The target was ribosome-binding factor A from the Patescibacteria group.

Target sequence: MQGRRNEKISSLLMKLAADFVERVSNKKSIITITSIDLSPDMKEAKVLFTVLPDSGEERALEFLKRQRSDFRDYVKKDWNMKFIPFFDFELDKGEKHRQRIDELLSQANRADQAYK

Starting antibody Fv, numbered sequentially along each chain: VH: EVQLVESGGGLVQPGGSLRLSCAASGFTDDVYVTHWVRQAPGKGLEWVGAILDDLGSTNYADSVKGRFTISADTSKNTAYLQMNSLRAEDTAVYYCARGPLLKSGGGLRYWGQGTLVTVSS VL: DIQMTQSPSSLSASVGDRVTITCRASQVINSYLAWYQQKPGKAPKLLIYAASSLQSGVPSRFSGSGSGTDFTLTISSLQPEDFATYYCQQSHSNETTFGQGTKVEIK

Folding the sequences together gives this model.
Amino acid sequence: MQGRRNEKISSLLMKLAADFVERVSNKKSIITITSIDLSPDMKEAKVLFTVLPDSGEERALEFLKRQRSDFRDYVKKDWNMKFIPFFDFELDKGEKHRQRIDELLSQANRADQAYK
Amino acid sequence: EVQLVESGGGLVQPGGSLRLSCAASGFTDDVYVTHWVRQAPGKGLEWVGAILDDLGSTNYADSVKGRFTISADTSKNTAYLQMNSLRAEDTAVYYCARGPLLKSGGGLRYWGQGTLVTVSS
Amino acid sequence: DIQMTQSPSSLSASVGDRVTITCRASQVINSYLAWYQQKPGKAPKLLIYAASSLQSGVPSRFSGSGSGTDFTLTISSLQPEDFATYYCQQSHSNETTFGQGTKVEIK
Repeated sequence: MQGRRNEKISSLLMKLAADFVERVSNKKSIITITSIDLSPDMKEAKVLFTVLPDSGEERALEFLKRQRSDFRDYVKKDWNMKFIPFFDFELDKGEKHRQRIDELLSQANRADQAYK
Repeated sequence: EVQLVESGGGLVQPGGSLRLSCAASGFTDDVYVTHWVRQAPGKGLEWVGAILDDLGSTNYADSVKGRFTISADTSKNTAYLQMNSLRAEDTAVYYCARGPLLKSGGGLRYWGQGTLVTVSS
Repeated sequence: DIQMTQSPSSLSASVGDRVTITCRASQVINSYLAWYQQKPGKAPKLLIYAASSLQSGVPSRFSGSGSGTDFTLTISSLQPEDFATYYCQQSHSNETTFGQGTKVEIK
């Protein structure tokens, strides 16, 4: 019951987070919102993201952590209830690992095509 | 079919209590906020309060704060309005309505038929 | 509390007339404004949300406009089934409020 509703709420928050980041990003790095980790009581929500290139990760994390209050205000404008989660931003290390594997596979495919 | 059905209205004396129910059926698994809206005879619509069913997060109008409590039983798809310390000015048809969690998702699309509460000696 | 004031309180019109109803908020509500139609003995029906978005199943003769504090519902060519009371509602604040209503009567 609560798990399915939390998935729906997380999906709504992902959309808002993606829209927010698009509006505030300086575009020097590609920031991708990958998931929302919403606590069962909805008091806290972690916005997980990845950054390309990897060299931009620390700067993007510091930037987004400074945006927590502005993001909450952005959500508040559209939210129909008084209670809103506290947000934090966090690098998605699981998704980062998956993207690194995809990069290595893509490089291997290009090398194969060069011998053809 | 999507349906909201209010029940529990009736005649009650000033200072008394009454509990209204809003039974929901046919709704998808989407997130809904359930609202109570009342209408005194011959008057306009007045918002009473709302609940996000899953967590019991609630908002109330100032006119009812401290006297009315909104709750939900998600296993029964039912929201409740507990009305205490009732006054003559609480006499109204009480509607339940549902809308989205996000304001950009729309307004109060779904309404019940209403149930009459009369507060009189 | 954000107060919503509708004008006029009532009006008389004939079938085919263009009808305009206004709604003013006591403070800026951006575009978080909905319009409802209510017939006697019936629950309200959502017509317009987000100031100008037409709810599914609502005839295109209904339209909404405005932002900030001043909003308008227009019925381009009044039909017999449009004689009703109309309400605006702000949802900018968590304590949403309705206007007092505008009754549209047959002339």

All structures and binding effects were computed, and none was measured.

The first mutant was VH K103H. Of the two, mutant and parent (the best design so far), the parent was by far the better predicted binder. In CDR-H3, the lysine had hydrogen-bonded to target K77 and D78 and lain against D78, W79 and N80. Histidine gave no reliable pose, perhaps because a short, rigid ring could not follow the same path.

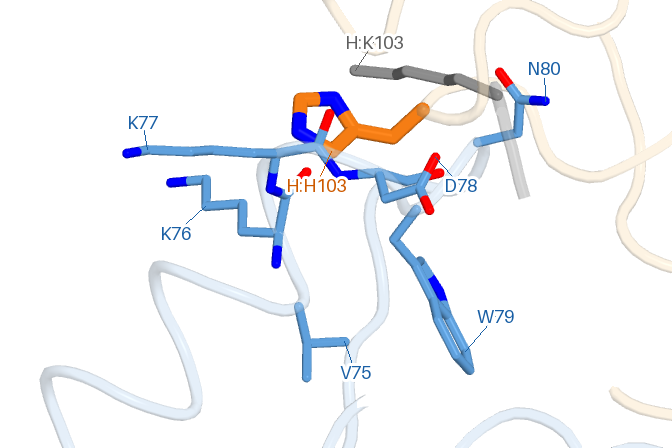
VH K103H overlaid on the parent's pose near target K77 to N80, with the old side chain gray, the new one orange and target residues blue. Only one of the repeated predictions is pictured each time, with dashes for its possible hydrogen bonds; a bond that most other predictions lack is treated as absent in the text.

The VH D29T mutant roughly kept its predicted affinity, and the parent stayed. The CDR-H1 aspartate had formed a salt bridge with target R4, whereas threonine only grazed target K8, so that charge pair seemed dispensable.

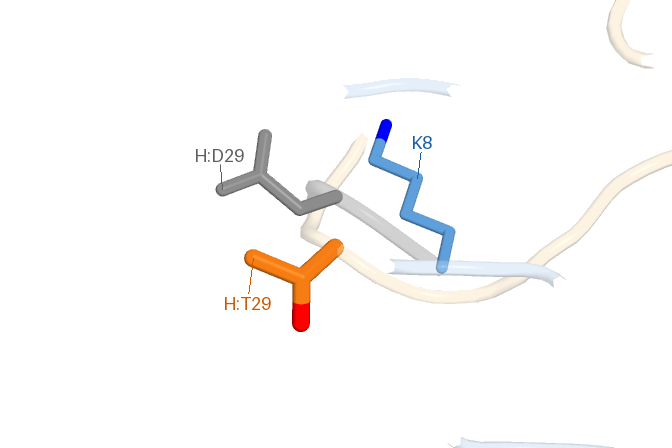
VH D29T near target K8, with the parent overlaid on the mutant's pose.

VH I51F with VL Y32N, compared with the parent, was predicted to bind worse. VH position 51 hardly reached target M81 with either side chain. VL Y32 had rested on target K77 and hydrogen-bonded to its backbone, while the shorter asparagine only brushed it. Elsewhere, VH S57 met target M81 and VH N59 lost its bond to the target K82 backbone. Neither replacement could be blamed alone.

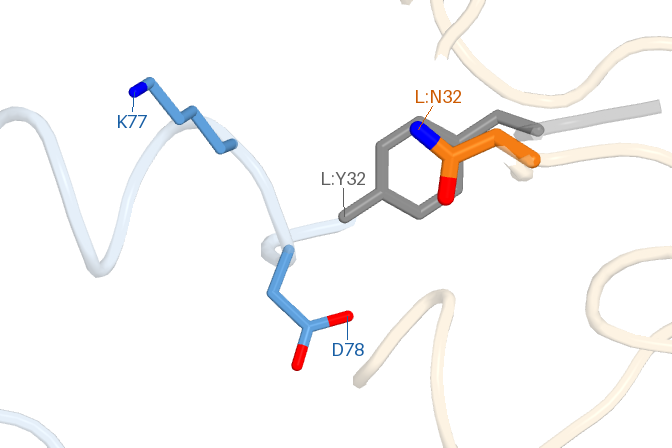
VL Y32N beside target K77 and D78.

Between the VH P100T plus S104R mutant and the parent, the prediction strongly favored the parent. The proline's backbone had hydrogen-bonded to target N80, and the serine had bonded to target D78 through both backbone and hydroxyl. The mutant could not be placed reliably. Losing proline's rigidity or serine's compact fit may have unsettled CDR-H3.

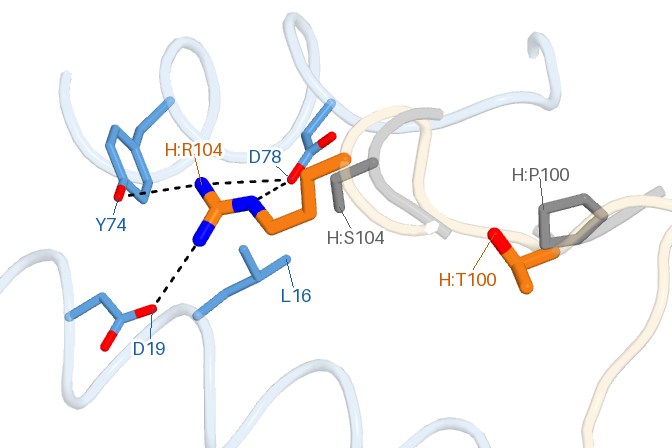
VH P100T and S104R with target L16, D19, Y74 and D78.

The VH R109Q plus VL N94Y mutant gained predicted affinity and became the parent. VH position 109 made no steady target contact before or after. In CDR-L3, asparagine had touched target K82, and tyrosine covered M81 as well, although VL Y32 stopped packing against target K77. An aromatic ring plausibly suited methionine and the aliphatic stem of lysine, but the two replacements were not tested separately.

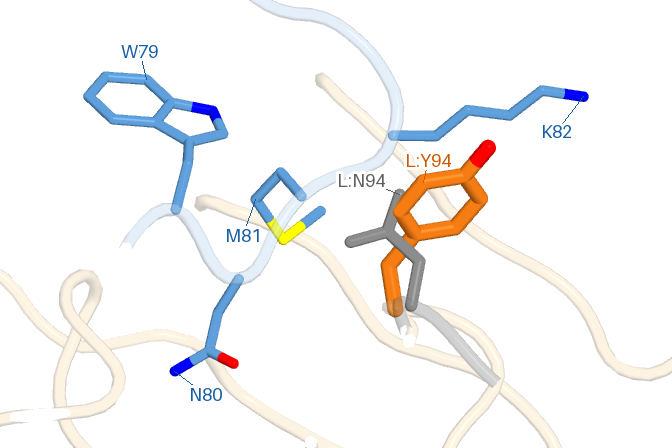
VL N94Y beside target W79, N80, M81 and K82.

VH L102I with VL T96P, set against this new parent, came out worse in predicted binding. The leucine had nestled among target L12, L16, D78 and W79, and isoleucine no longer reached L16. VL position 96 had no stable contact either way. Added packing of VL Y32 on target K77, and of VL Y94 on target K76 and N80, apparently did not compensate.

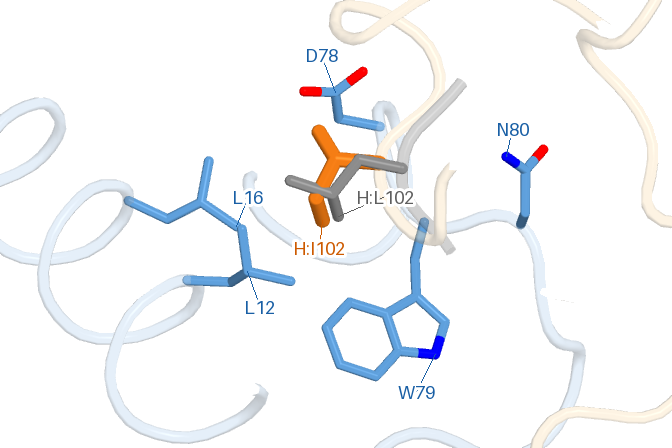
VH L102I among target L12, L16, D78 and W79.

Of the VH L102F plus VL Y94N mutant and the parent, the parent was expected to bind far better. Phenylalanine kept leucine's partners and added target L13, while VH L101 picked up target I9. The restored VL asparagine, however, only skimmed target W79 to K82. The cause could have been the lost tyrosine, an awkward fit for phenylalanine, or both.

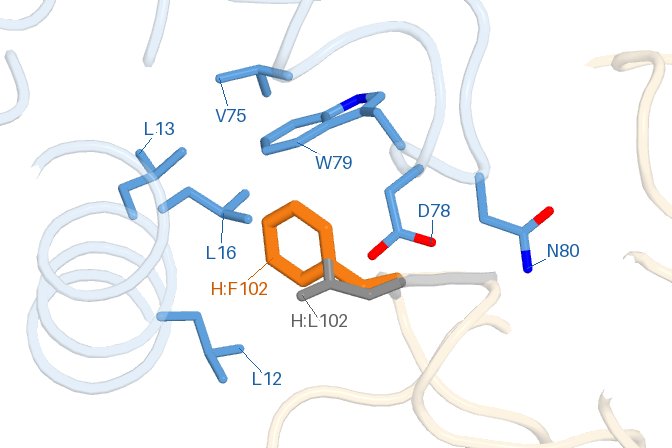
VH L102F among target L12, L13, L16, D78 and W79.

The single VH L102I mutant lost predicted affinity. The contact with target L16 disappeared again, as did a backbone hydrogen bond from VH L101 to target N80. Isoleucine is about as large and hydrophobic as leucine but branches closer to the backbone, so shape appeared to matter here.

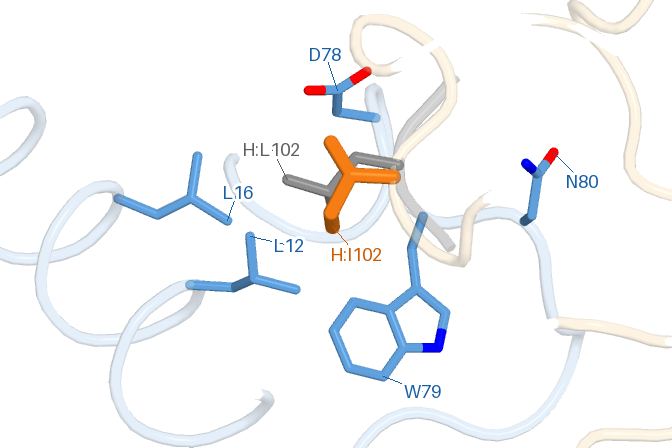
VH L102I with target L12, L16, W79 and N80.

VH L101F with VH L102F, relative to the parent, was computed to bind far worse. VH L101 had leaned on target W79 and hydrogen-bonded to N80 through its backbone, while its neighbor sat among target L12, L16, D78 and W79. With both enlarged, no dependable binding mode emerged. Two aromatic rings may have been too bulky to let CDR-H3 lie close to the target backbone.

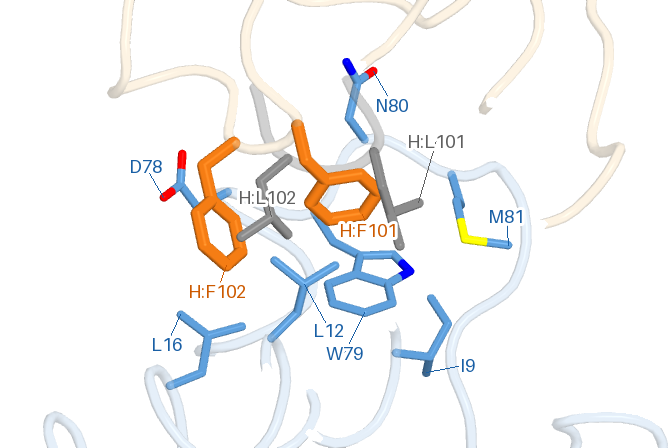
VH L101F and L102F near target I9, L12, L16, W79 and N80.

Of the VH G105L mutant and the parent, the better predicted binder was the mutant, which was carried forward. Glycine had made no steady contact, and leucine only brushed target L12, while VH L52 gained packing against target M42. These small changes did not clearly explain the gain, though replacing a flexible glycine may have steadied CDR-H3.

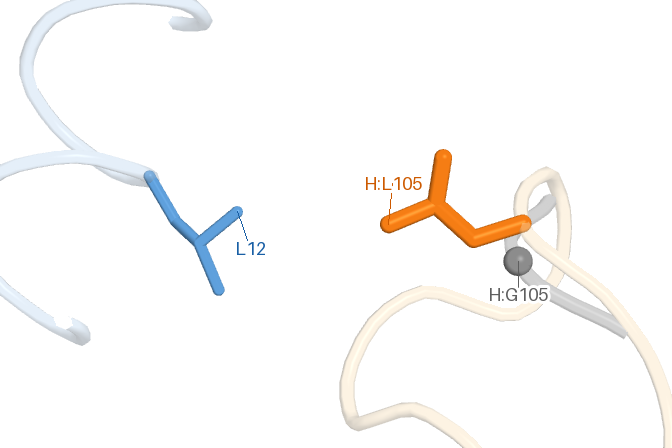
VH G105L near target L12.

The VH D53N mutant gained modelled affinity and took over as parent. In CDR-H2, aspartate had scarcely reached the helical target residue R5, whereas asparagine settled against it, as did VH L55. VH D30 met target R4 as VH D29 lost its packing and salt bridge there, and framework VH K65 came near the like charge of target K82. Removing an acid near an arginine might seem costly, but this one had formed no salt bridge, and a neutral amide may have been easier to pack.

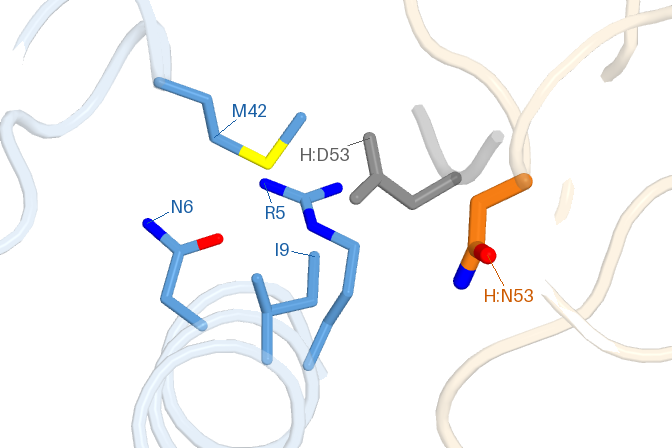
VH D53N with target R5, N6, I9 and M42.

VH V33Y, compared with that parent, was far worse in predicted binding. The CDR-H1 valine had rested against target M81, and the tyrosine mutant had no trustworthy pose. The much larger ring probably intruded on the space that the methionine occupied.

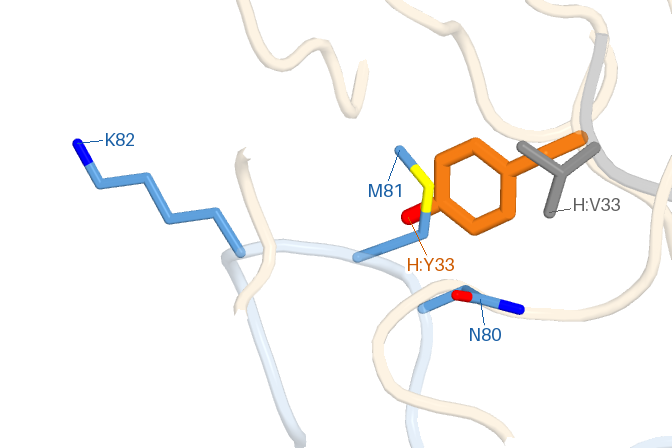
VH V33Y overlaid on the parent's pose beside target N80, M81 and K82.

Between the VL Y32Q mutant and the parent, neither was the clearly better predicted binder, so the parent stayed. The CDR-L1 tyrosine had lain against target K77 and D78. Glutamine instead hydrogen-bonded to the K77 backbone, while VH K103 lost its own bond there. The exchange appeared roughly even, suggesting that a long polar side chain could stand in for the ring.

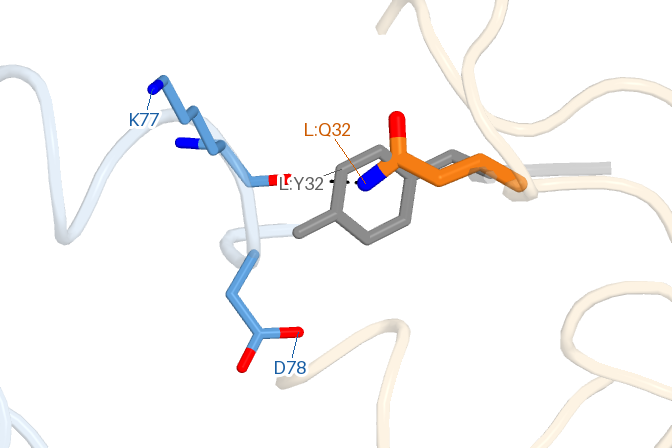
VL Y32Q beside target K77 and D78.

The VH D30E mutant kept about the same computed affinity and was not adopted. Both acids packed against target R4 from CDR-H1, so the extra methylene seemed to matter little. VL Y94 regained contact with target M81 and VH K65 was no longer close to target K82, with no evident net benefit.

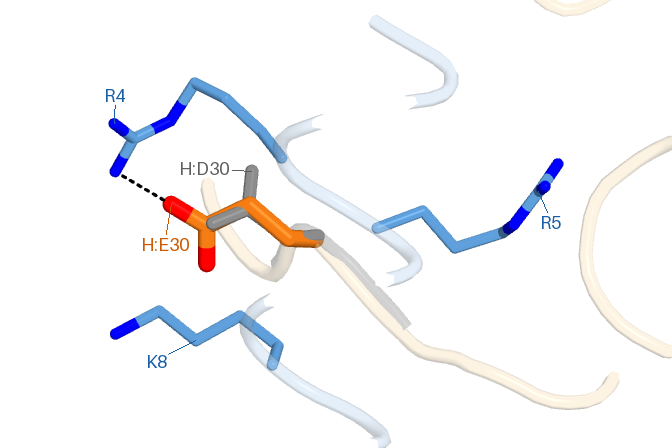
VH D30E near target R4, R5 and K8.

VH L102I with VH K103Q, set against the parent, was predicted to bind far worse. Leucine had covered the patch formed by target L12, L16, D78 and W79, and lysine had bonded to K77 and D78 while lying along D78 and N80. The mutant could not be positioned with confidence. Disturbing two adjacent anchors may have loosened CDR-H3, although glutamine's share of the effect was not isolated.

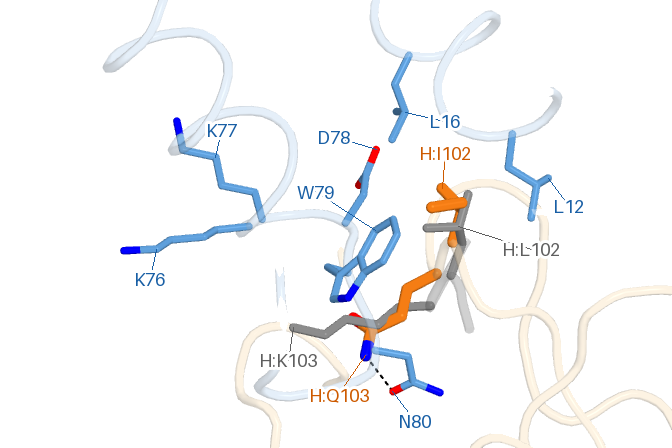
VH L102I and K103Q with target L12, L16 and K76 to N80.

When VH L102I was tried alone on this parent, the parent was by far the better predicted binder of the two. Isoleucine again kept target L12, D78 and W79 but missed L16. VH N59 and VH L101 each lost a hydrogen bond to target N80, which new packing of VH K103 on target W79 and VL Y94 on target M81 apparently could not offset. The recurring loss of L16 suggested that leucine's reach mattered.

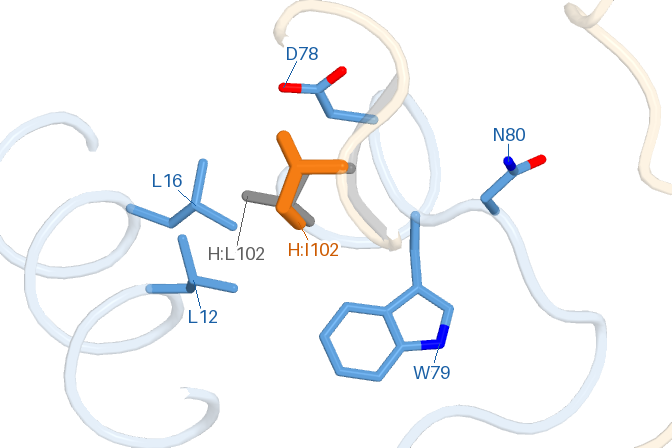
VH L102I beside target L12, L16, D78, W79 and N80.

The best design overall carried VH D53N, G105L and R109Q together with VL N94Y. It was predicted to bind far better than the starting antibody, and its interface was modelled with confidence.

Final sequence: VH: EVQLVESGGGLVQPGGSLRLSCAASGFTDDVYVTHWVRQAPGKGLEWVGAILNDLGSTNYADSVKGRFTISADTSKNTAYLQMNSLRAEDTAVYYCARGPLLKSLGGLQYWGQGTLVTVSS VL: DIQMTQSPSSLSASVGDRVTITCRASQVINSYLAWYQQKPGKAPKLLIYAASSLQSGVPSRFSGSGSGTDFTLTISSLQPEDFATYYCQQSHSYETTFGQGTKVEIK

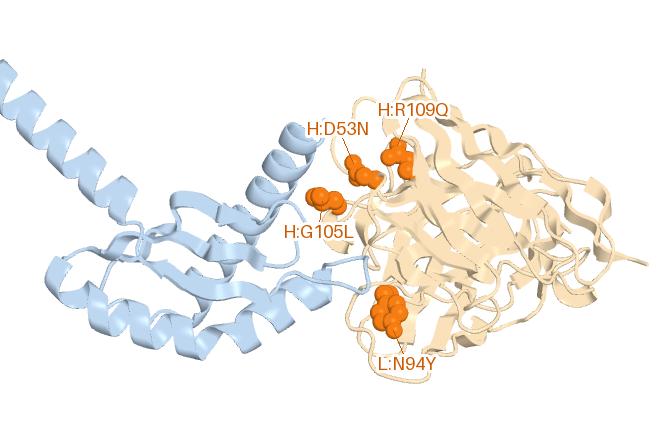
The whole final complex, with the target pale blue, the binder pale orange and the side chains that differ from the start as orange spheres.

For this target, the predictions favored a CDR-H3 that ran closely along target K77 to N80, with VH P100 to S104 supplying hydrogen bonds, many through the backbone. The preferred side chains were leucine at VH 101 against target W79, leucine at VH 102 reaching the helical L12 and L16, and a long, flexible lysine at VH 103, flanked by the original proline and serine. Leucine also outperformed glycine at VH 105, despite little direct contact.

Around that core, the predictions favored compact hydrophobic residues against target M81 (VH V33, A50 and L52), with VH N59 bonding to the nearby backbone. They preferred a neutral amide at VH 53 against target R5, next to the salt bridge from VH D54. Tyrosine at VL 94 beside target K82 was favored too, at least together with VH R109Q. VH 29, VH 30 and VL 32 were more forgiving, accepting threonine, glutamate and glutamine respectively. The replacements to avoid, by these predictions, were isoleucine at VH 102, histidine at VH 103, tyrosine at VH 33, paired phenylalanines at VH 101 and 102, and VH P100T combined with S104R.